The target is a DUF1905 domain-containing protein from Propionibacteriales, possibly a single domain of it. The binding site consists mainly of strands near the two ends of the chain, bordered by loops and a stretch of helix. The binder is a nanobody of 126 residues.

Target sequence: MKFTAELLATGKNTAGFEVPEPVVEALGGGARPKVSVTVNGFTFRTSIARMGGRYLLGVSADRRAEAGVAAGDVLEIDVELDTAPRELDLLHTHRAR

Starting nanobody: QVQLVESGGGPVEAGGSLRLSCAASGRIPSNIVMAWFRQAPGKEREFLSVLDFKYDLTSIADSVKGRFTMSRDPAKITVYLQMNGLKPEDTAVYYCAAPGKSRANRINPPEQYDDWGQGTQVTVSS

A model of the two together, with the target as the first chain:
Amino acid sequence: MKFTAELLATGKNTAGFEVPEPVVEALGGGARPKVSVTVNGFTFRTSIARMGGRYLLGVSADRRAEAGVAAGDVLEIDVELDTAPRELDLLHTHRAR
Amino acid sequence: QVQLVESGGGPVEAGGSLRLSCAASGRIPSNIVMAWFRQAPGKEREFLSVLDFKYDLTSIADSVKGRFTMSRDPAKITVYLQMNGLKPEDTAVYYCAAPGKSRANRINPPEQYDDWGQGTQVTVSS
């Protein structure tokens, strides 16, 4: 799922995106979904947290550096639910279904 | 592609307010994003705000945050820029813009926008 948002400074050394409630609902991972996030061509895994009636997706300083983004940038964010048990999917791969 | 027409500019006294409008027509993408920029004489175009029509999500540049607000018409592809507390340094041509069919992940830079309105002049007198 894709949406446009500003990378907000959330504290002195912290930054993140506000995620629209319709995006969180459409993901279908509950109130604290585990997600795979792509921003500026860089993909990482994290969780969306609810705080004060808003959904926030944090981006660590290391991830901001790797993605080449900074607070104040307006970006297209691609978010997907990270639901796969990593080892279980590999063990159950077959064509029957 | 997308045709954009700004309106609502004009002269205004310092401390005053204006509301700019931008109507979009033509081949409008389903996930259209619309932005406001301005260009003062001799300066580069400055990003002001952007609205994602699908999620009704806005971002506003720090330089105008608290004074300018971007919104949309719920029934048509039209965005507004409400400008309050206007100052002489707000004097500029104000542009509405939309990205083309391809856009990069970062959308603040004006070069990411393919479709531009003709601009509307805002002149703030002291």

The structures are computed, and the effect of each mutation is inferred from those models rather than measured. Numbering runs sequentially along each chain, not by an antibody scheme.

At the start, the nanobody's CDR2 lies against the target's first strand and helix, while CDR3 pairs its backbone with the target's Val74 and Glu76. Throughout, mutated residues belong to the binder and the residues they touch to the target. Each round builds on the best design so far and is compared with it.

We begin with asparagine in place of Asp52, a CDR2 residue that hydrogen-bonds to the backbone and side chain of Thr4. The binder is now predicted to bind less readily, and the mutation is dropped. No reliable pose emerges. Since the size barely changes, the charged carboxylate may be a better partner for Thr4 than a neutral amide.

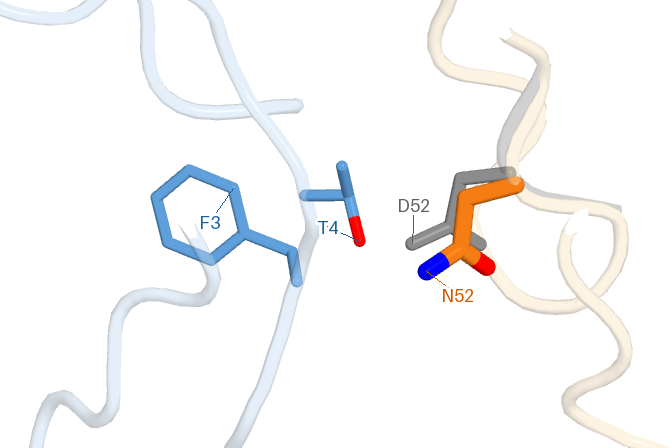
Asparagine in place of Asp52, overlaid on the earlier pose near Phe3 and Thr4, with the old side chain gray, the new one orange and target residues blue. In every panel, a dashed line is a polar contact in that particular model; the description keeps to bonds found in a majority of the models.

The next round repeats that mutation and adds, in CDR3, histidine in place of Arg103 and aspartate in place of Asn105. Arg103 forms a salt bridge with Glu76; Asn105 rests on Asn40 and pairs its backbone with Glu76. The computed verdict is reduced binding, again with an uncertain pose. Extra negative charge near Glu76 could hurt, but Asn52 alone already brings a loss.

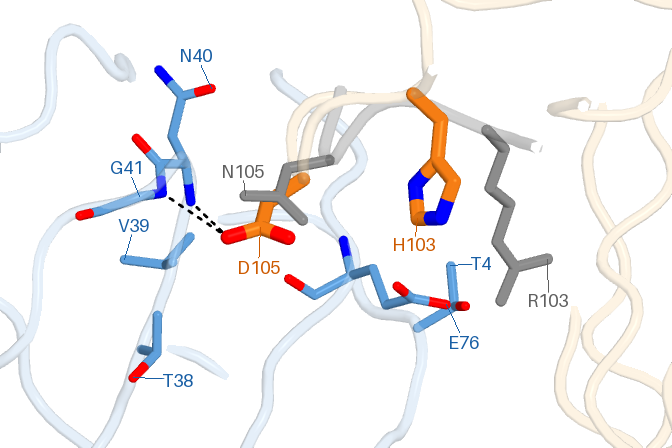
Aspartate in place of Asn105 and histidine in place of Arg103, near Asn40 and Glu76.

Now take tryptophan in place of Tyr55, tyrosine in place of Ser59 and glycine in place of Asn105. In CDR2, Tyr55 lies on Met1, Phe3 and Val23, and Ser59 hydrogen-bonds to Glu6. Once these mutations are introduced, the modelled binding becomes tighter, and all three carry forward. Trp55 adds contact with Pro22 and a hydrogen bond to the Lys2 backbone. Tyr59 covers Thr4 through Glu6 and Val74, bonding to the Thr4 backbone, while Gly105 keeps the pairing with Glu76. Broader burial plausibly helps, though the credit cannot be divided.

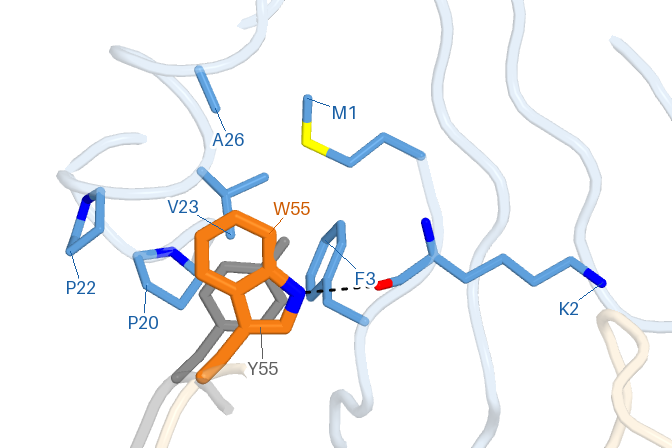
Tryptophan in place of Tyr55, among Met1, Lys2, Phe3, Pro22 and Val23.

Round four puts tyrosine in place of Trp55 and serine in place of both Tyr59 and Leu57, which leans on Pro20. As a result, predicted affinity falls, and the set is discarded. Tyr55 misses Met1 and the Lys2 bond. The serines hydrogen-bond to Thr4 and Glu6, but Asp52 loses its bond to the Thr4 side chain. Small polar groups seem not to repay what is given up.

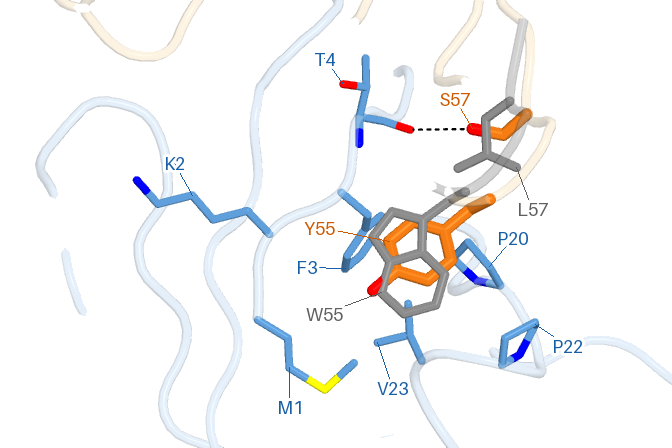
Tyrosine in place of Trp55 and serine in place of Leu57, near Phe3, Thr4 and Pro20.

Next comes tryptophan in place of Asp52, the partner of Thr4. The calculation flags a large loss of affinity and yields no dependable pose. A bulky ring probably cannot reproduce the carboxylate's close hydrogen bonding.

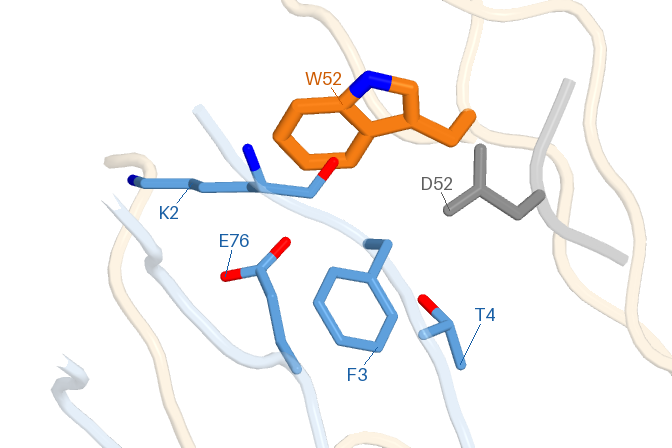
Tryptophan in place of Asp52, near Lys2, Phe3 and Thr4.

Consider serine in place of Tyr59, lysine in place of Gly105 and phenylalanine in place of Arg106. This CDR3 arginine forms a salt bridge with Asp73, hydrogen-bonds with Asn40 and Gly68, and lies against Leu75. Following these mutations, the binder is expected to bind more weakly, so none is kept. Ser59 only grazes the target, Lys105 reaches Asn40, and Phe106 settles against Asn40, Val69, Asp73 and Leu75. Lost coverage at 59 may contribute, but no mutation is tested alone.

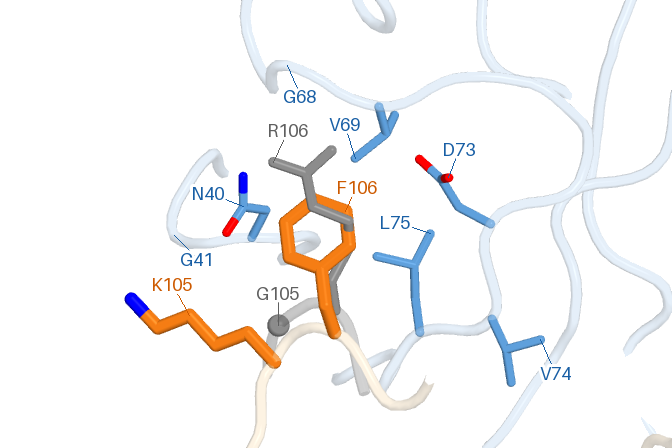
Phenylalanine in place of Arg106 and lysine in place of Gly105, near Asn40, Val69, Asp73 and Leu75.

Round seven tries leucine in place of Asp52, again opposite Thr4. The binder is predicted to bind far less readily, with no trustworthy pose, so aspartate stays. Leucine is branched like aspartate but nonpolar, suggesting that shape alone is not enough.

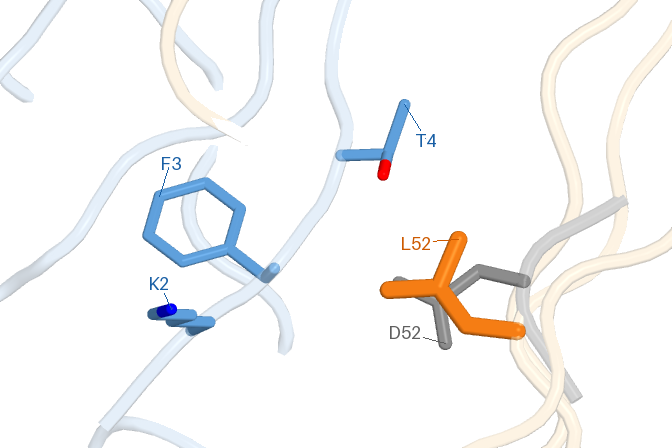
Leucine in place of Asp52, near Lys2, Phe3 and Thr4.

We turn to isoleucine in place of Arg106, the partner of Asp73. The computed verdict is improved binding, and this becomes the best design so far. Ile106 gives up the salt bridge and nestles against Asn40, Val69, Asp73 and Leu75. An exposed salt bridge competes with water, so a compact nonpolar group against Val69 and Leu75 may be worth more.

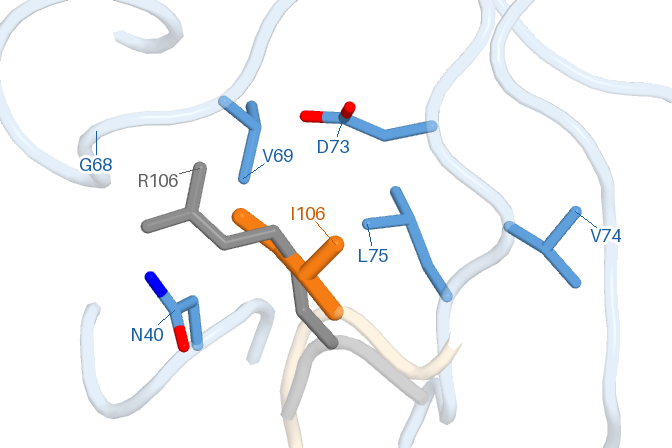
Isoleucine in place of Arg106, among Asn40, Val69, Asp73 and Leu75.

Round nine combines isoleucine in place of Trp55, methionine in place of Leu57 and histidine in place of Ala104. The first two old residues cover the patch around Phe3 and Pro20; Ala104, in CDR3, just brushes Asn40 and Glu76. With these introduced, modelled binding becomes far weaker, and the set is dropped. The pose is unresolved, so losing the large ring is only a suspected cause.

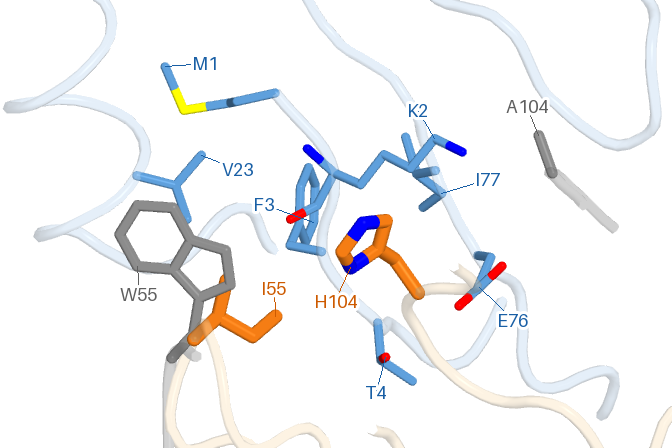
Isoleucine in place of Trp55 and histidine in place of Ala104, overlaid on the earlier pose near Phe3, Val23 and Glu76.

Next are arginine in place of Tyr59, isoleucine in place of Ala104 and leucine in place of Ile106. Tyr59 lies along Thr4 to Glu6, Ala104 is at the margin, and Ile106 sits by Val69 and Leu75. Predicted affinity drops sharply, and none is retained. With no credible pose, there are no contacts to explain why.

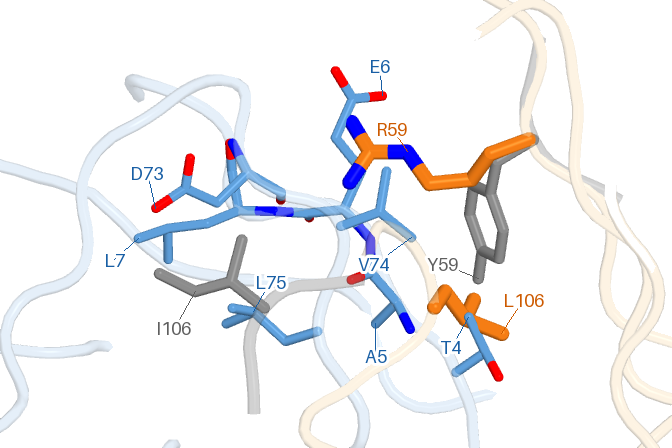
Arginine in place of Tyr59 and leucine in place of Ile106, overlaid on the earlier pose near Glu6 and Leu75.

A related round has lysine in place of Tyr59, valine in place of Ile106, and lysine in place of Arg103, which by now scarcely reaches Glu76. The model flags a large affinity loss, gives no firm pose, and the set is dropped. This round and the previous one both put positive charge at 59 and alter 106, so either could be responsible.

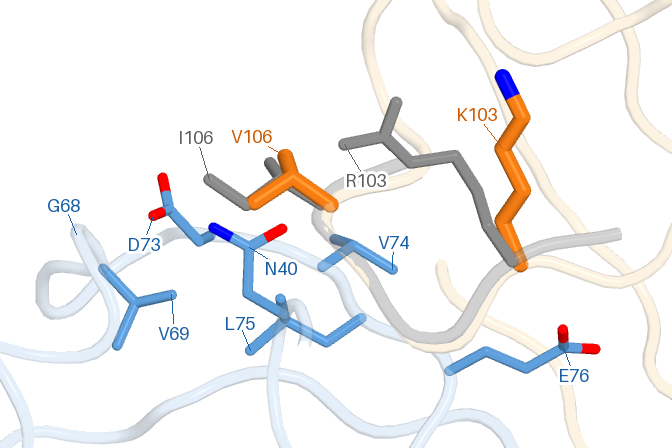
Valine in place of Ile106 and lysine in place of Arg103, near Val69, Leu75 and Glu76.

Now take aspartate in place of Asn31, threonine in place of Tyr59 and arginine in place of Pro109. Unlike Tyr59 on the first strand, Asn31 in CDR1 and Pro109 in CDR3 make no lasting contact. Following these mutations, the binder is predicted to bind more strongly, and all three carry forward. Thr59 rests on Val74, Arg109 grazes Gly68, and Asp31 stays clear. The binder's Ile107 gains contact with Thr4 and Leu75. CDR3 may be seating better, but the contacts do not single out a cause.

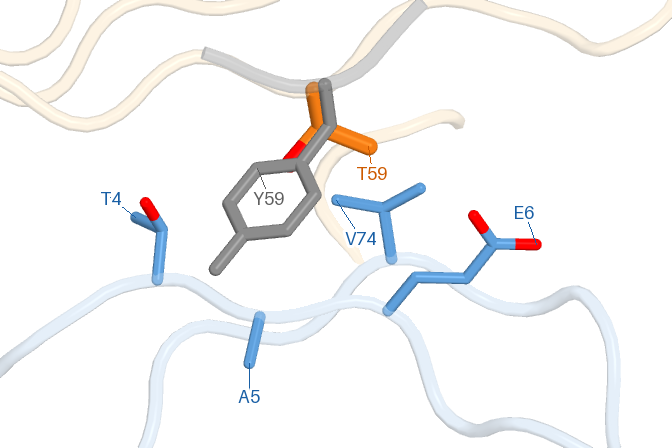
Threonine in place of Tyr59, near Thr4, Glu6 and Val74.

Round thirteen brings isoleucine in place of Val50, aspartate in place of Gly105 and phenylalanine in place of Arg109. Val50, in CDR2, lightly touches Val74; Gly105 pairs with Glu76, and Arg109 skims Gly68. The binder is expected to bind far less readily, and the set is discarded. Repulsion between Asp105 and Glu76 is plausible, but the pose is too uncertain to tell.

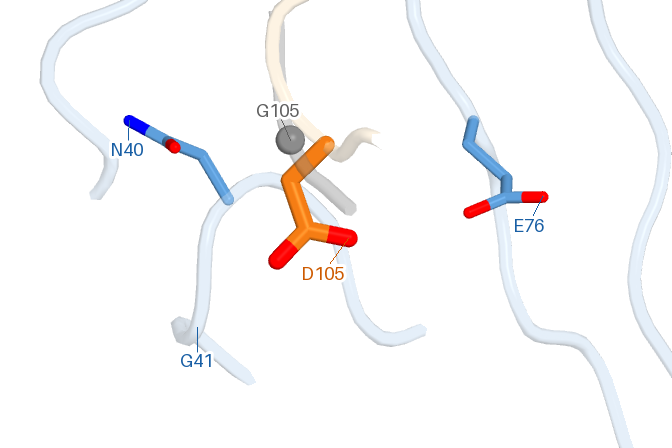
Aspartate in place of Gly105, overlaid on the earlier pose near Asn40 and Glu76.

Next, isoleucine in place of Trp55 is tested alone. The tryptophan now spans Met1, Phe3, Pro22, Val23 and Ala26 and bonds to the Lys2 backbone. The computed verdict is greatly reduced binding, so tryptophan stays. Ile55 reaches only Phe3, Pro20 and Val23 and has no side-chain hydrogen-bond donor. Hydrophobicity alone appears insufficient for this broad patch.

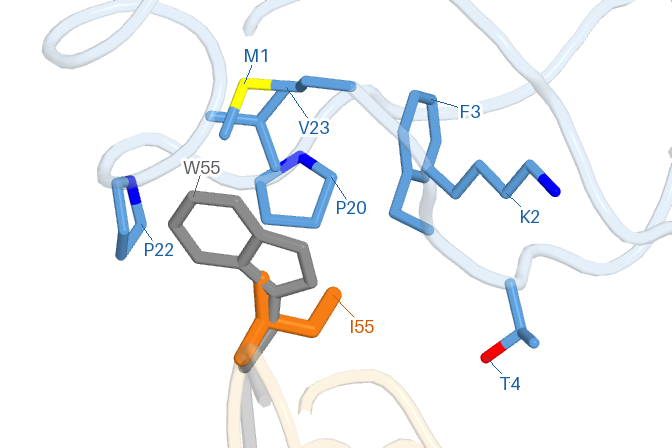
Isoleucine in place of Trp55, near Met1, Lys2, Phe3 and Val23.

Then comes methionine in place of Ile106, which touches Asn40, Val69, Asp73 and Leu75. Once it is introduced, modelled binding weakens, and isoleucine is retained. Met106 keeps the other partners but loses Leu75, so its flexible, unbranched chain probably fits less snugly.

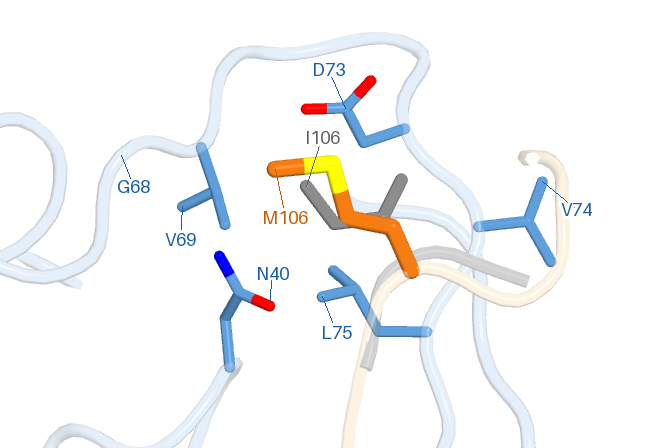
Methionine in place of Ile106, near Asn40, Val69, Asp73 and Leu75.

Round sixteen has leucine in place of Val50, isoleucine in place of Thr59 and arginine in place of Lys101. The first two old residues adjoin Val74, while Lys101, in CDR3, brushes Lys2. Predicted affinity declines, and the set is dropped. Leu50 and Ile59 both reach Thr4, and Arg101 makes no lasting contact. Meanwhile the binder's Phe47 leaves Val74, Ile106 leaves Asn40, and Gly105 loses its pairing with Glu76. The added bulk may be levering the surfaces apart.

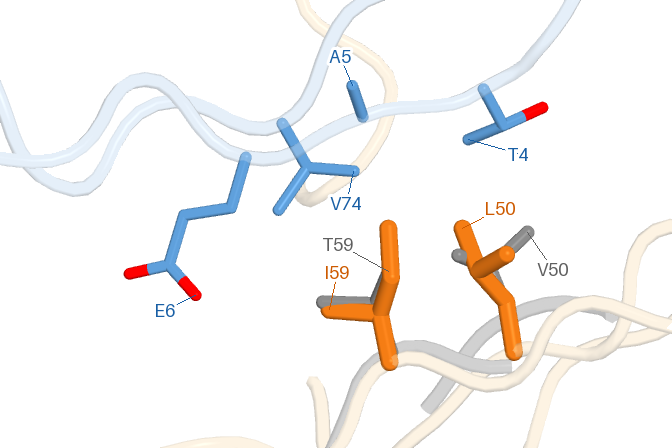
Isoleucine in place of Thr59 and leucine in place of Val50, near Thr4 and Val74.

Consider threonine in place of Asp52 and lysine in place of both Trp55 and Gly105, residues that engage Thr4, the Phe3 patch and Glu76 respectively. The calculation flags a large affinity loss, and none is kept. The pose shifts: Thr52 has no steady partner and Lys55 hardly meets Lys2. Lys105 still pairs with Glu76, and Arg109 gains a salt bridge with Asp73, but these apparently cannot make up for the lost CDR2 contacts.

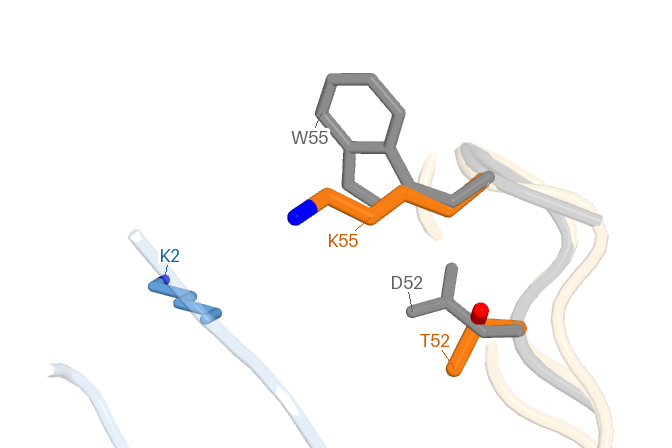
Lysine in place of Trp55 and threonine in place of Asp52, near Lys2, with the earlier binder overlaid on the new pose.

The best design overall comes from round twelve. It differs from the start by Asp31, Trp55, Thr59, Gly105, Ile106 and Arg109, and is predicted to bind far better, with a confidently modelled interface.

Final nanobody: QVQLVESGGGPVEAGGSLRLSCAASGRIPSDIVMAWFRQAPGKEREFLSVLDFKWDLTTIADSVKGRFTMSRDPAKITVYLQMNGLKPEDTAVYYCAAPGKSRAGIINRPEQYDDWGQGTQVTVSS

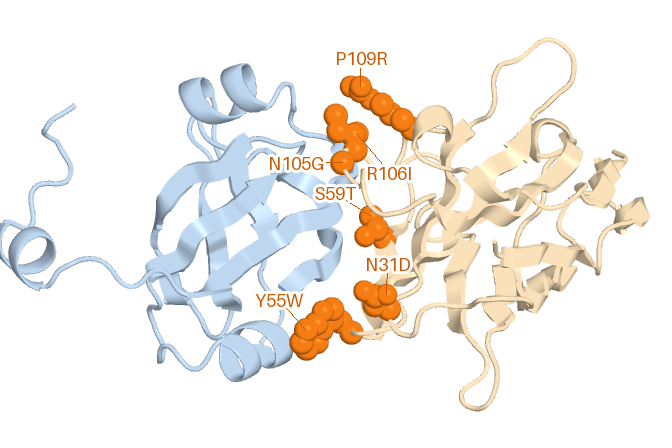
The final complex, with the target pale blue, the binder pale orange and side chains that differ from the start as orange spheres.

For this target, the predictions favor aspartate at binder position 52 to hydrogen-bond with Thr4, tryptophan at 55 to cover the nonpolar patch around Phe3 and bond to the Lys2 backbone, and isoleucine at 106 against Val69 and Leu75. They also favor preserving the CDR3 backbone pairing of Gly105 with Glu76 and Ile107 with Val74, along with the binder's Phe47 and Asn108 on Val74 and Leu57 on Pro20. Threonine at 59 and glycine at 105 suit the best design, although neither is tested alone.

The predictions argue against replacing Asp52, even with asparagine, against a smaller aliphatic group at 55, and against arginine or methionine at 106. Less certainly, since these appear only in combinations, they disfavor positive charge at 59, a charged residue at 105, and added bulk at 50.